# Side-chain replacements in a minibinder against glutathione peroxidase

The target is a eukaryotic protein annotated as a glutathione peroxidase, and the sequence used here may be a single domain of it. Its binding site spans helices and loops, where a proline and two tyrosines lie alongside polar and charged side chains.

Target sequence: MAAKDAVESKIASGKHVVVFSKSYCPYCSKTKSLLKELGVDFDVYELDTMDEGSDWQAYLGDKTGQRTVPSVFIGGKHIGGNSDLQALHKSGDLKKLLA

Starting minibinder, 91 residues: SREDVEFLKLVVRTYVNQLRVTRRLGKQGKISKEEVKKILRDAKEDLNLGLRETNELIGEEPTEELRTIKRQMYETLELVKKVYEEVIINN

Predicted complex (target, then binder):
Amino acid sequence: MAAKDAVESKIASGKHVVVFSKSYCPYCSKTKSLLKELGVDFDVYELDTMDEGSDWQAYLGDKTGQRTVPSVFIGGKHIGGNSDLQALHKSGDLKKLLA
Amino acid sequence: SREDVEFLKLVVRTYVNQLRVTRRLGKQGKISKEEVKKILRDAKEDLNLGLRETNELIGEEPTEELRTIKRQMYETLELVKKVYEEVIINN
Repeated sequence: MAAKDAVESKIASGKHVVVFSKSYCPYCSKTKSLLKELGVDFDVYELDTMDEGSDWQAYLGDKTGQRTVPSVFIGGKHIGGNSDLQALHKSGDLKKLLA
Repeated sequence: SREDVEFLKLVVRTYVNQLRVTRRLGKQGKISKEEVKKILRDAKEDLNLGLRETNELIGEEPTEELRTIKRQMYETLELVKKVYEEVIINN
């Protein structure tokens, strides 16, 4: 309950791009690096540093079918992980989603 | 690509290092068994993803370097299992 409300609030009311992440994760670093390179303003939630992080990760898994990080949302829509974001970048579709 | 190969090496190195630290701290009781379980689950998930990506690159252009990385991914997954046995089961 608390995790659902908190996560949904961040997705719906936060920045256009929201990344759920873990600070030590190489795939998370790759995602954040791409967004920074593109000049994108985004929110990051480092679940491994948060007391509620495990609960948020469990809810994200239930919501999206993806428990792994990074878990990327753009405009409230779940994009997926690093491989999904990189693929959208390569195709040019990421630019359209960021508009 | 060379960047993809270097990234996969980073995945192996990151989790080998983290697993060694986790085993030491977990055996010492400096991190909880619940935290150890979370770390091990995350490591397993990322290593399996790295293994899938390594297999894809091998399918495109097999090299001995990629086969070595594949072996290292499997060895690191075995380390995940070993840490679980030593810290969660036998501690």

Helix 1 of the binder lies against target residues Y24, P26, Y27 and K30. Helix 2 also meets target Y24 and Y27, and extends to target K22, S54, R67 and T68. All structures and binding outcomes described here come from computation, not measurement. Each trial makes one or more replacements in the running best, which is initially the starting design.

## Trial 1: V11->W

Binder V11, in helix 1, rests against target P26 and Y27. With tryptophan in its place, the variant comes out far behind in the prediction and is set aside. No reliable bound arrangement emerges, so there are no new contacts to inspect. A reasonable inference is that a space suited to valine cannot hold an indole ring.

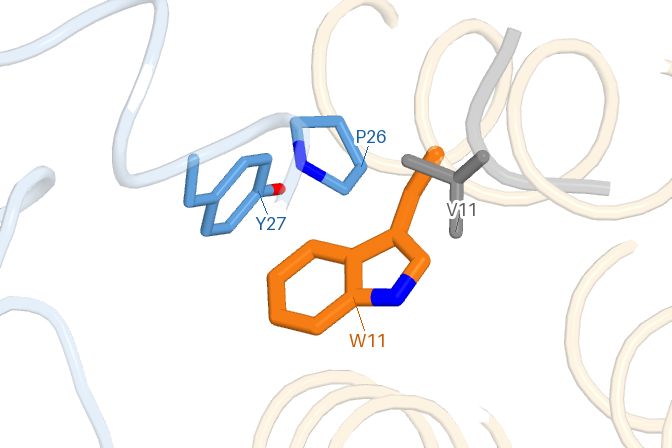
Binder replacement V11->W beside target P26 and Y27, with the old side chain in gray, the new one in orange and target residues in blue. Dashes in these pictures mark polar contacts in a single prediction; the text follows the consensus of the predictions, so the two can differ.

## Trial 2: G50->M

In helix 2, the backbone of binder G50 forms a hydrogen bond with target Y27. Methionine here is predicted to weaken binding greatly, and the glycine stays. The variant's position on the target is uncertain. Having no side chain, glycine probably lets the tyrosine approach the helix more closely than methionine would allow.

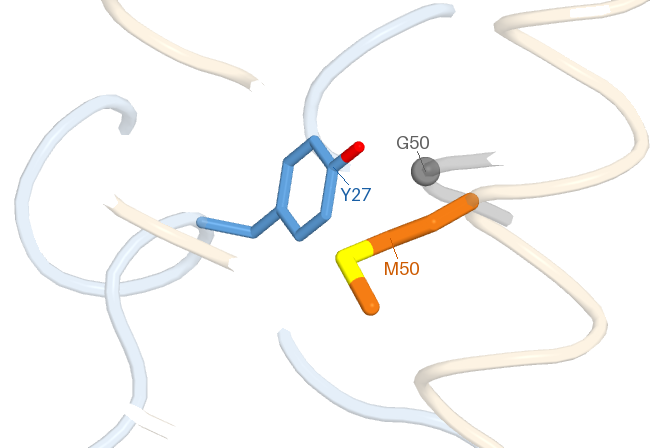
Binder replacement G50->M, shown with target Y27.

## Trial 3: F7->W

Binder F7, in helix 1, lies across target P26, Y27 and K30, and tryptophan offers a larger aromatic ring system. The replacement is predicted to be strongly deleterious and is not kept. It yields no well-defined complex. Aromatic character alone seems insufficient, and the size and shape of the ring probably matter as well.

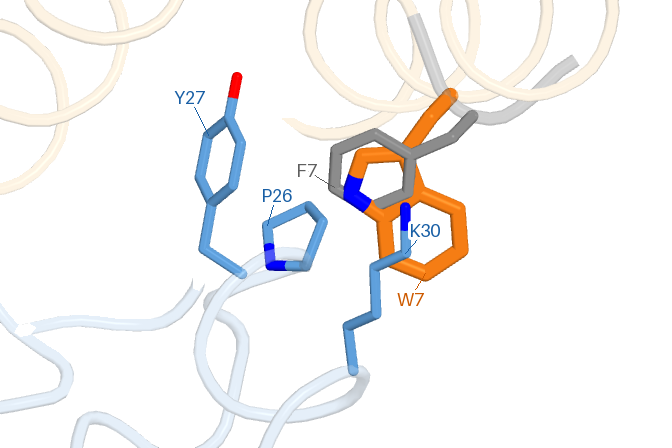
Binder replacement F7->W next to target P26, Y27 and K30.

## Trial 4: F7->E

The same binder phenylalanine, in contact with target P26, Y27 and K30, now becomes glutamate. This variant underperforms in silico, and F7 is retained. Again the binder cannot be placed with confidence. A carboxylate could in principle pair with target K30, but any such attraction apparently fails to make up for the lost nonpolar surface.

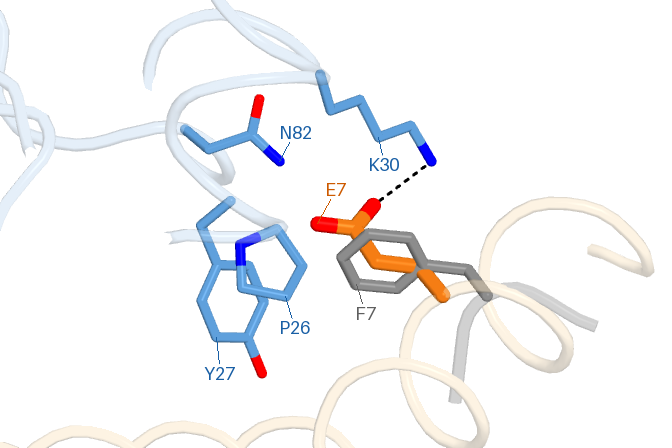
Binder replacement F7->E among target P26, Y27, K30 and N82.

## Trial 5: E53->W

Binder E53, in helix 2, both leans on target Y27 and forms a hydrogen bond with it. When it becomes tryptophan, the modelled interface deteriorates sharply, so the starting design stands. There is no dependable structure for the variant. Tryptophan cannot accept a hydrogen bond as glutamate does, and its bulk may also crowd the tyrosine.

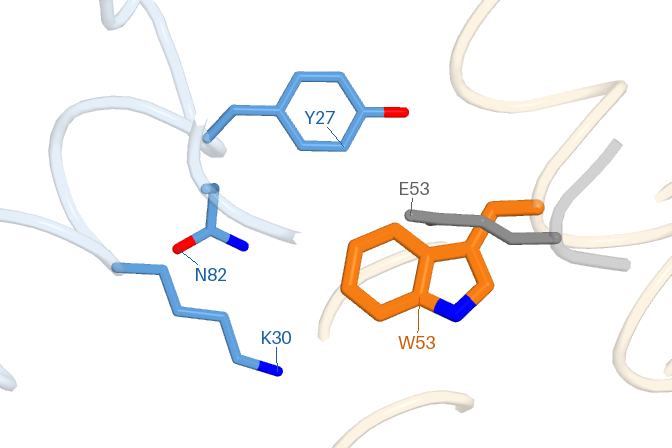
Binder replacement E53->W with target Y27, K30 and N82.

## Trial 6: L8->M

Binder L8, in helix 1, only grazes target Y27. Replacing it with methionine is predicted to be neutral, and leucine is kept. The methionine makes equally marginal contact with that tyrosine. Exchanging nonpolar side chains of similar size at the edge of an interface probably changes little of what the target encounters.

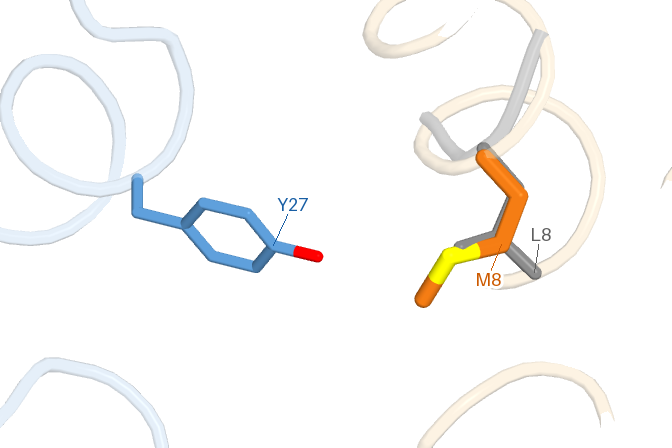
Binder replacement L8->M near target Y27.

## Trial 7: F7->Q/Y15->F

Two residues of binder helix 1 change together. F7, which meets target P26, Y27 and K30, becomes a polar amide, while binder Y15, which meets target Y24 and P26, loses its hydroxyl. The pair comes out far behind in the prediction and is dropped. No convincing complex is obtained. Loss of the F7 ring is a plausible cause given trial 4, but the effect of Y15->F cannot be separated from it.

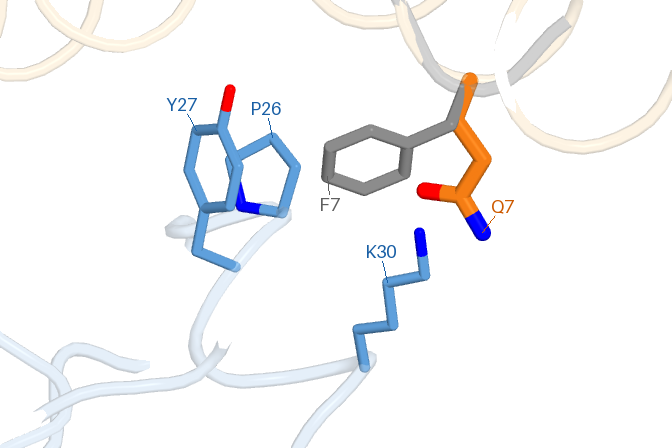
Binder replacement F7->Q with target P26, Y27 and K30, the variant superimposed on the earlier design's pose.

## Trial 8: G50->L/E53->M

Binder G50 and E53 both form hydrogen bonds with target Y27, the glycine through its backbone. Giving them leucine and methionine side chains is predicted to weaken binding severely, and neither is adopted. The bound arrangement is unresolved. As in trial 2, a side chain at binder position 50 may obstruct the tyrosine, although removal of the glutamate could also contribute.

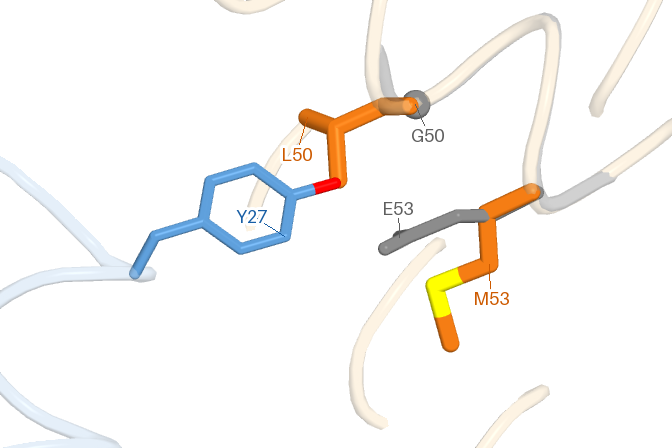
Binder replacements G50->L/E53->M around target Y27, the variant overlaid on the earlier design's pose.

## Trial 9: R41->Q

Binder R41, in helix 2, sits close to target R67, another positively charged residue. With glutamine here, the variant comes out ahead in the prediction and becomes the running best. Binder Q41 makes only glancing contact with target R67. The gain therefore probably comes from relief of charge repulsion, showing how a replacement can help without adding a bond.

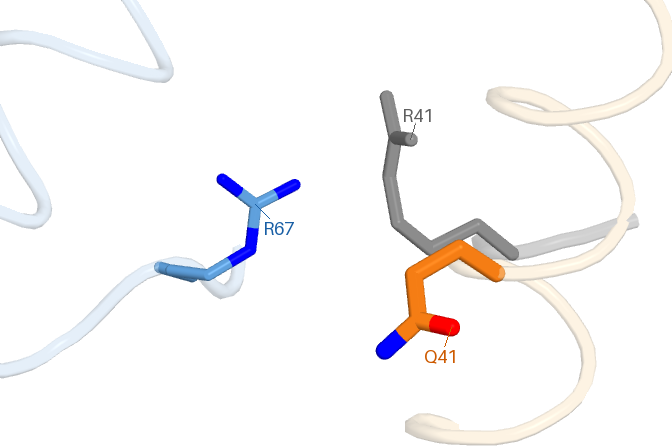
Binder replacement R41->Q opposite target R67.

## Trial 10: E35->K/E45->D

Both replacements lie in binder helix 2, where E35 has no persistent contact with the target and E45 rests on target T68. The modelled interface improves, and both are carried forward.

Binder D45 keeps the contact with target T68 and forms a salt bridge with target R67. Binder K35 finds no regular partner, and binder K38 loses its hydrogen bond to target S54. The shorter aspartate may position its carboxylate better for the arginine, but neither replacement is tested alone, so neither can take the credit.

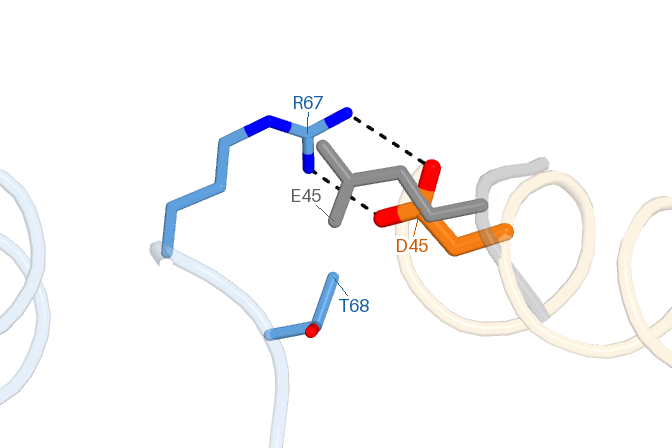
Binder replacement E45->D beside target R67 and T68.

## Trial 11: K38->D

In the running best, binder K38 of helix 2 lies against target S54. Reversing its charge with aspartate is predicted to strengthen binding, and the variant takes over as the running best.

Binder D38 forms a hydrogen bond with target S54, and binder K35 gains one to the backbone of target D48. These bonds may account for the gain, and an acid may also suit the neighbourhood of target K22 better than a lysine does. Notice that a replacement can alter the contacts of a residue it leaves unchanged.

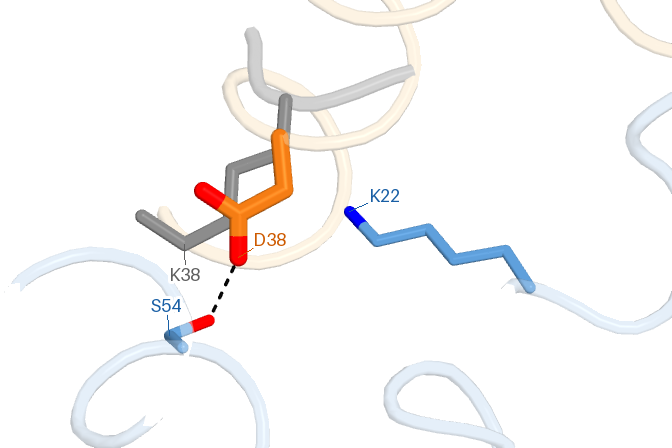
Binder replacement K38->D with target K22 and S54.

## Trial 12: D42->Y

Binder D42, in helix 2, nestles against target K22 and Y24, making a salt bridge with the lysine and a hydrogen bond with the tyrosine. Its replacement by tyrosine is predicted to be strongly deleterious, and D42 remains.

The new ring contacts target C25, T68 and V69 instead, with a hydrogen bond to the V69 backbone. Binder K35 also loses its bond to target D48. The new contacts apparently do not compensate for the polar interactions given up, including the pairing with target K22.

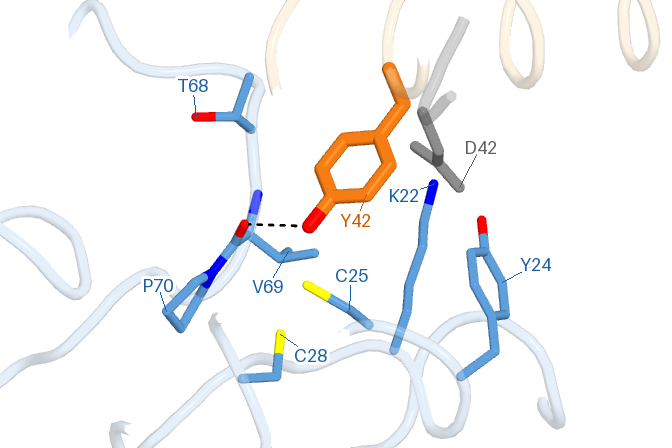
Binder replacement D42->Y amid target K22, Y24, C25, T68 and V69.

## Trial 13: D46->W/E53->M

Binder D46 and E53, in helix 2, both press against target Y27, and E53 also forms a hydrogen bond with it. The variant bearing tryptophan and methionine underperforms by a wide margin in silico and is discarded. Its placement is too uncertain for contacts to be read. Crowding of the tyrosine and loss of the hydrogen bond are both possible causes.

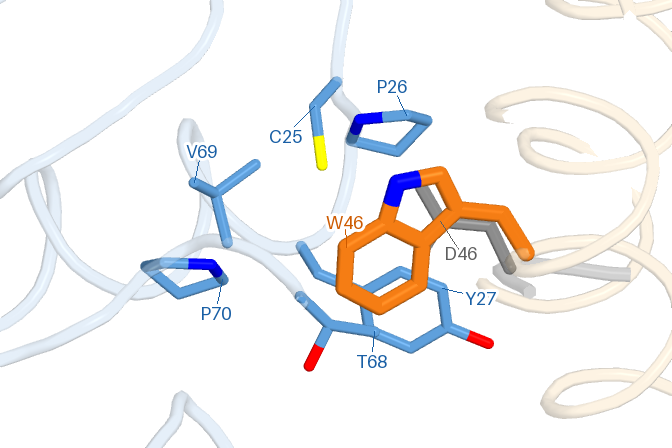
Binder replacement D46->W near target C25, P26, Y27 and T68.

## Trial 14: Q41->M/D42->H

In binder helix 2, Q41 brushes target R67, while binder D42 has its salt bridge to target K22 and hydrogen bond to target Y24. With methionine and histidine at these positions, the variant comes out about level in the prediction, and the running best is unchanged.

Binder M41 settles against target R67, and binder H42 against target K22, Y24 and C25. Binder D38 gives up its hydrogen bond to target S54 and takes over the salt bridge with target K22. This handover may explain why losing D42 is tolerated here but not in trial 12, although the methionine contact or the smaller ring could also matter.

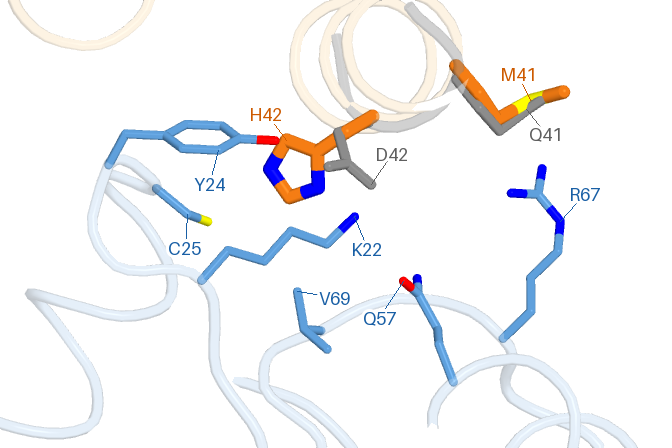
Binder replacements Q41->M/D42->H with target K22, Y24, C25 and R67.

## Trial 15: T14->W

Binder T14, in helix 1, touches target P26. Tryptophan here is predicted to weaken binding, so threonine is kept. The indole reaches both Y24 and P26 of the target, and binder D4 gains a salt bridge with target K30, but binder Y15 loses its contact with target Y24. The large ring may displace a neighbour that serves the interface better.

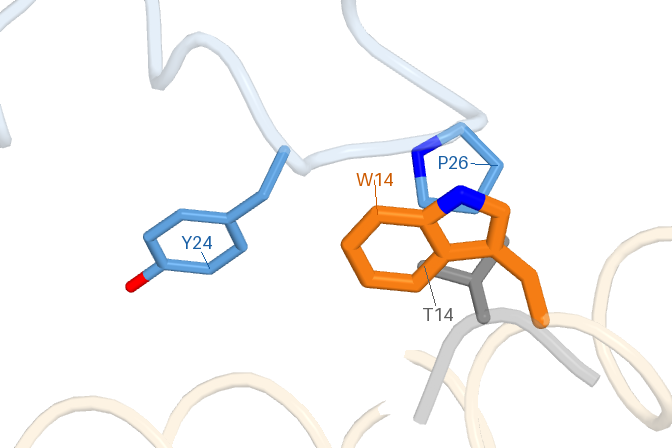
Binder replacement T14->W beside target Y24 and P26.

## Trial 16: L10->F

In the running best, binder L10 of helix 1 also touches target P26. Phenylalanine is predicted to be neutral and is not adopted. It keeps the proline contact, and binder I39 comes to rest on target Y24, without a clear net gain. The position seems to have room for either nonpolar side chain.

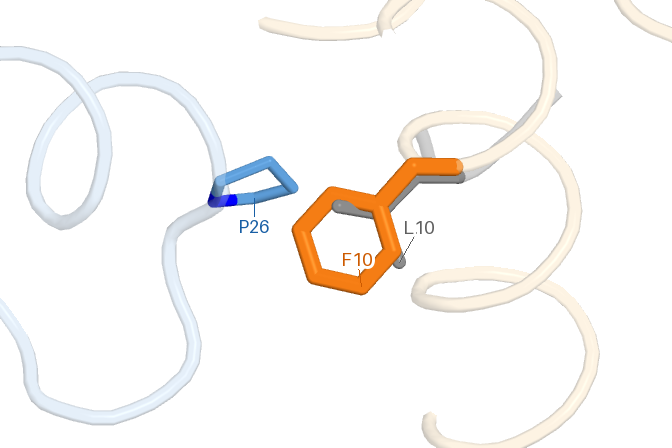
Binder replacement L10->F next to target P26.

## Trial 17: D46->L

Binder D46, which lies against target Y27, becomes leucine, a similarly branched but nonpolar residue. The modelled interface deteriorates, and the aspartate stays. Binder L46 touches target Y27 and T68, but binder D42 no longer fits closely against target K22 and Y24. An added contact may thus come at the cost of the fit one helical turn away.

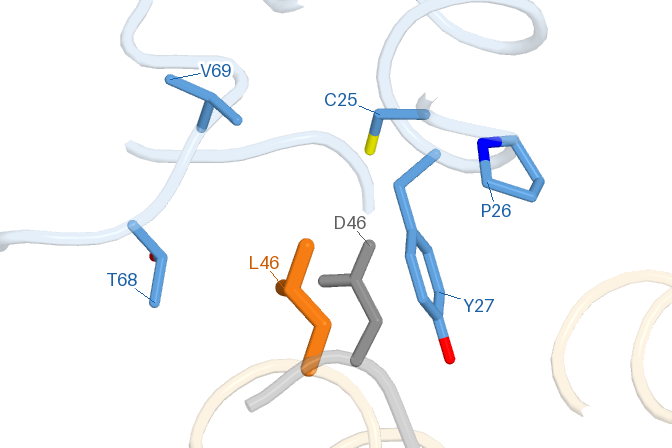
Binder replacement D46->L among target C25, P26, Y27, T68 and V69.

## Trial 18: Q18->D

Binder Q18, in helix 1, makes only faint contact with target Y24 in the running best. With aspartate here, the variant comes out behind in the prediction and is not kept. Binder D18 touches the tyrosine just as lightly, so the contacts do not explain the result.

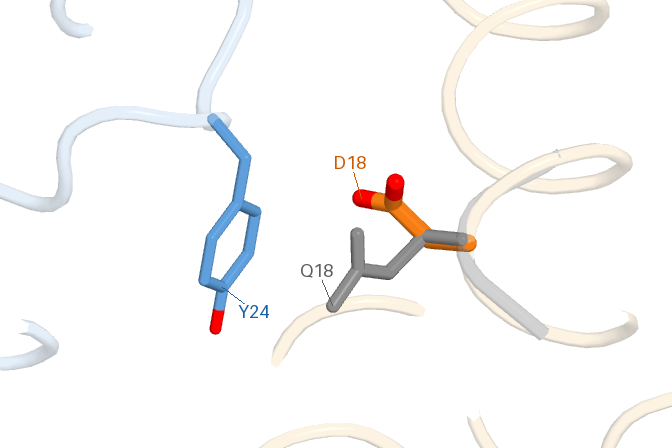
Binder replacement Q18->D near target Y24.

## The best design

The overall best is the design from trial 11, which carries E35->K/K38->D/R41->Q/E45->D, all in helix 2. It comes out far ahead of the starting design in the prediction, and its interface is modelled with confidence.

Final sequence: SREDVEFLKLVVRTYVNQLRVTRRLGKQGKISKEKVKDILQDAKDDLNLGLRETNELIGEEPTEELRTIKRQMYETLELVKKVYEEVIINN

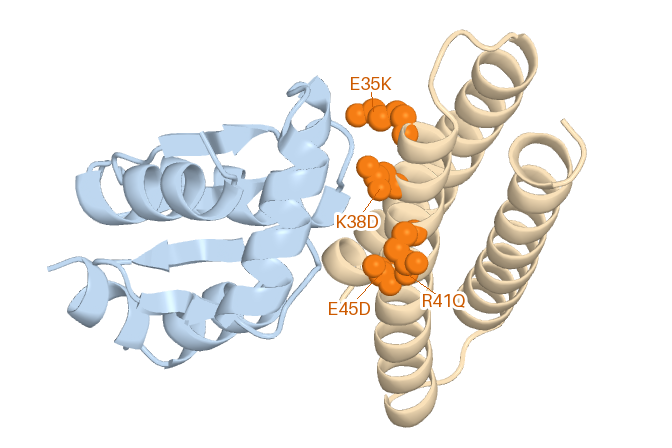
The whole final complex, with the target in pale blue, the binder in pale orange and the side chains that differ from the start as orange spheres.

## What this target wants from a binder

Around target Y24, P26 and Y27, the predictions favor a closely fitted surface. Binder helix 1 supplies it through F7, L10, V11, T14 and Y15, with a phenyl ring preferred at position 7 and compact side chains at 11 and 14. Binder helix 2 meets target Y27 through D46, L49, G50 and E53. Glycine at 50 and the acids at 46 and 53 are worth preserving, since every variant that alters them fares worse.

Toward target K22 and R67, the predictions favor an acidic or uncharged face on helix 2. Binder position 41 does better with glutamine than arginine, and target K22 appears to need an acidic partner, supplied by binder D42 or, in one variant, D38. In the best design, binder D38 forms a hydrogen bond with target S54, and binder K35 with the backbone of target D48. Binder D45 rests on target T68, although its salt bridge to target R67 is not among the final contacts.

The predictions argue against tryptophan at binder positions 7, 11, 14 and 53, tyrosine at 42, leucine at 46, bulky side chains at 50 and aspartate at 18. The nonpolar exchanges tried at 8 and 10 make little difference. On this scaffold, they favor matching the target's charges over enlarging side chains to add contact.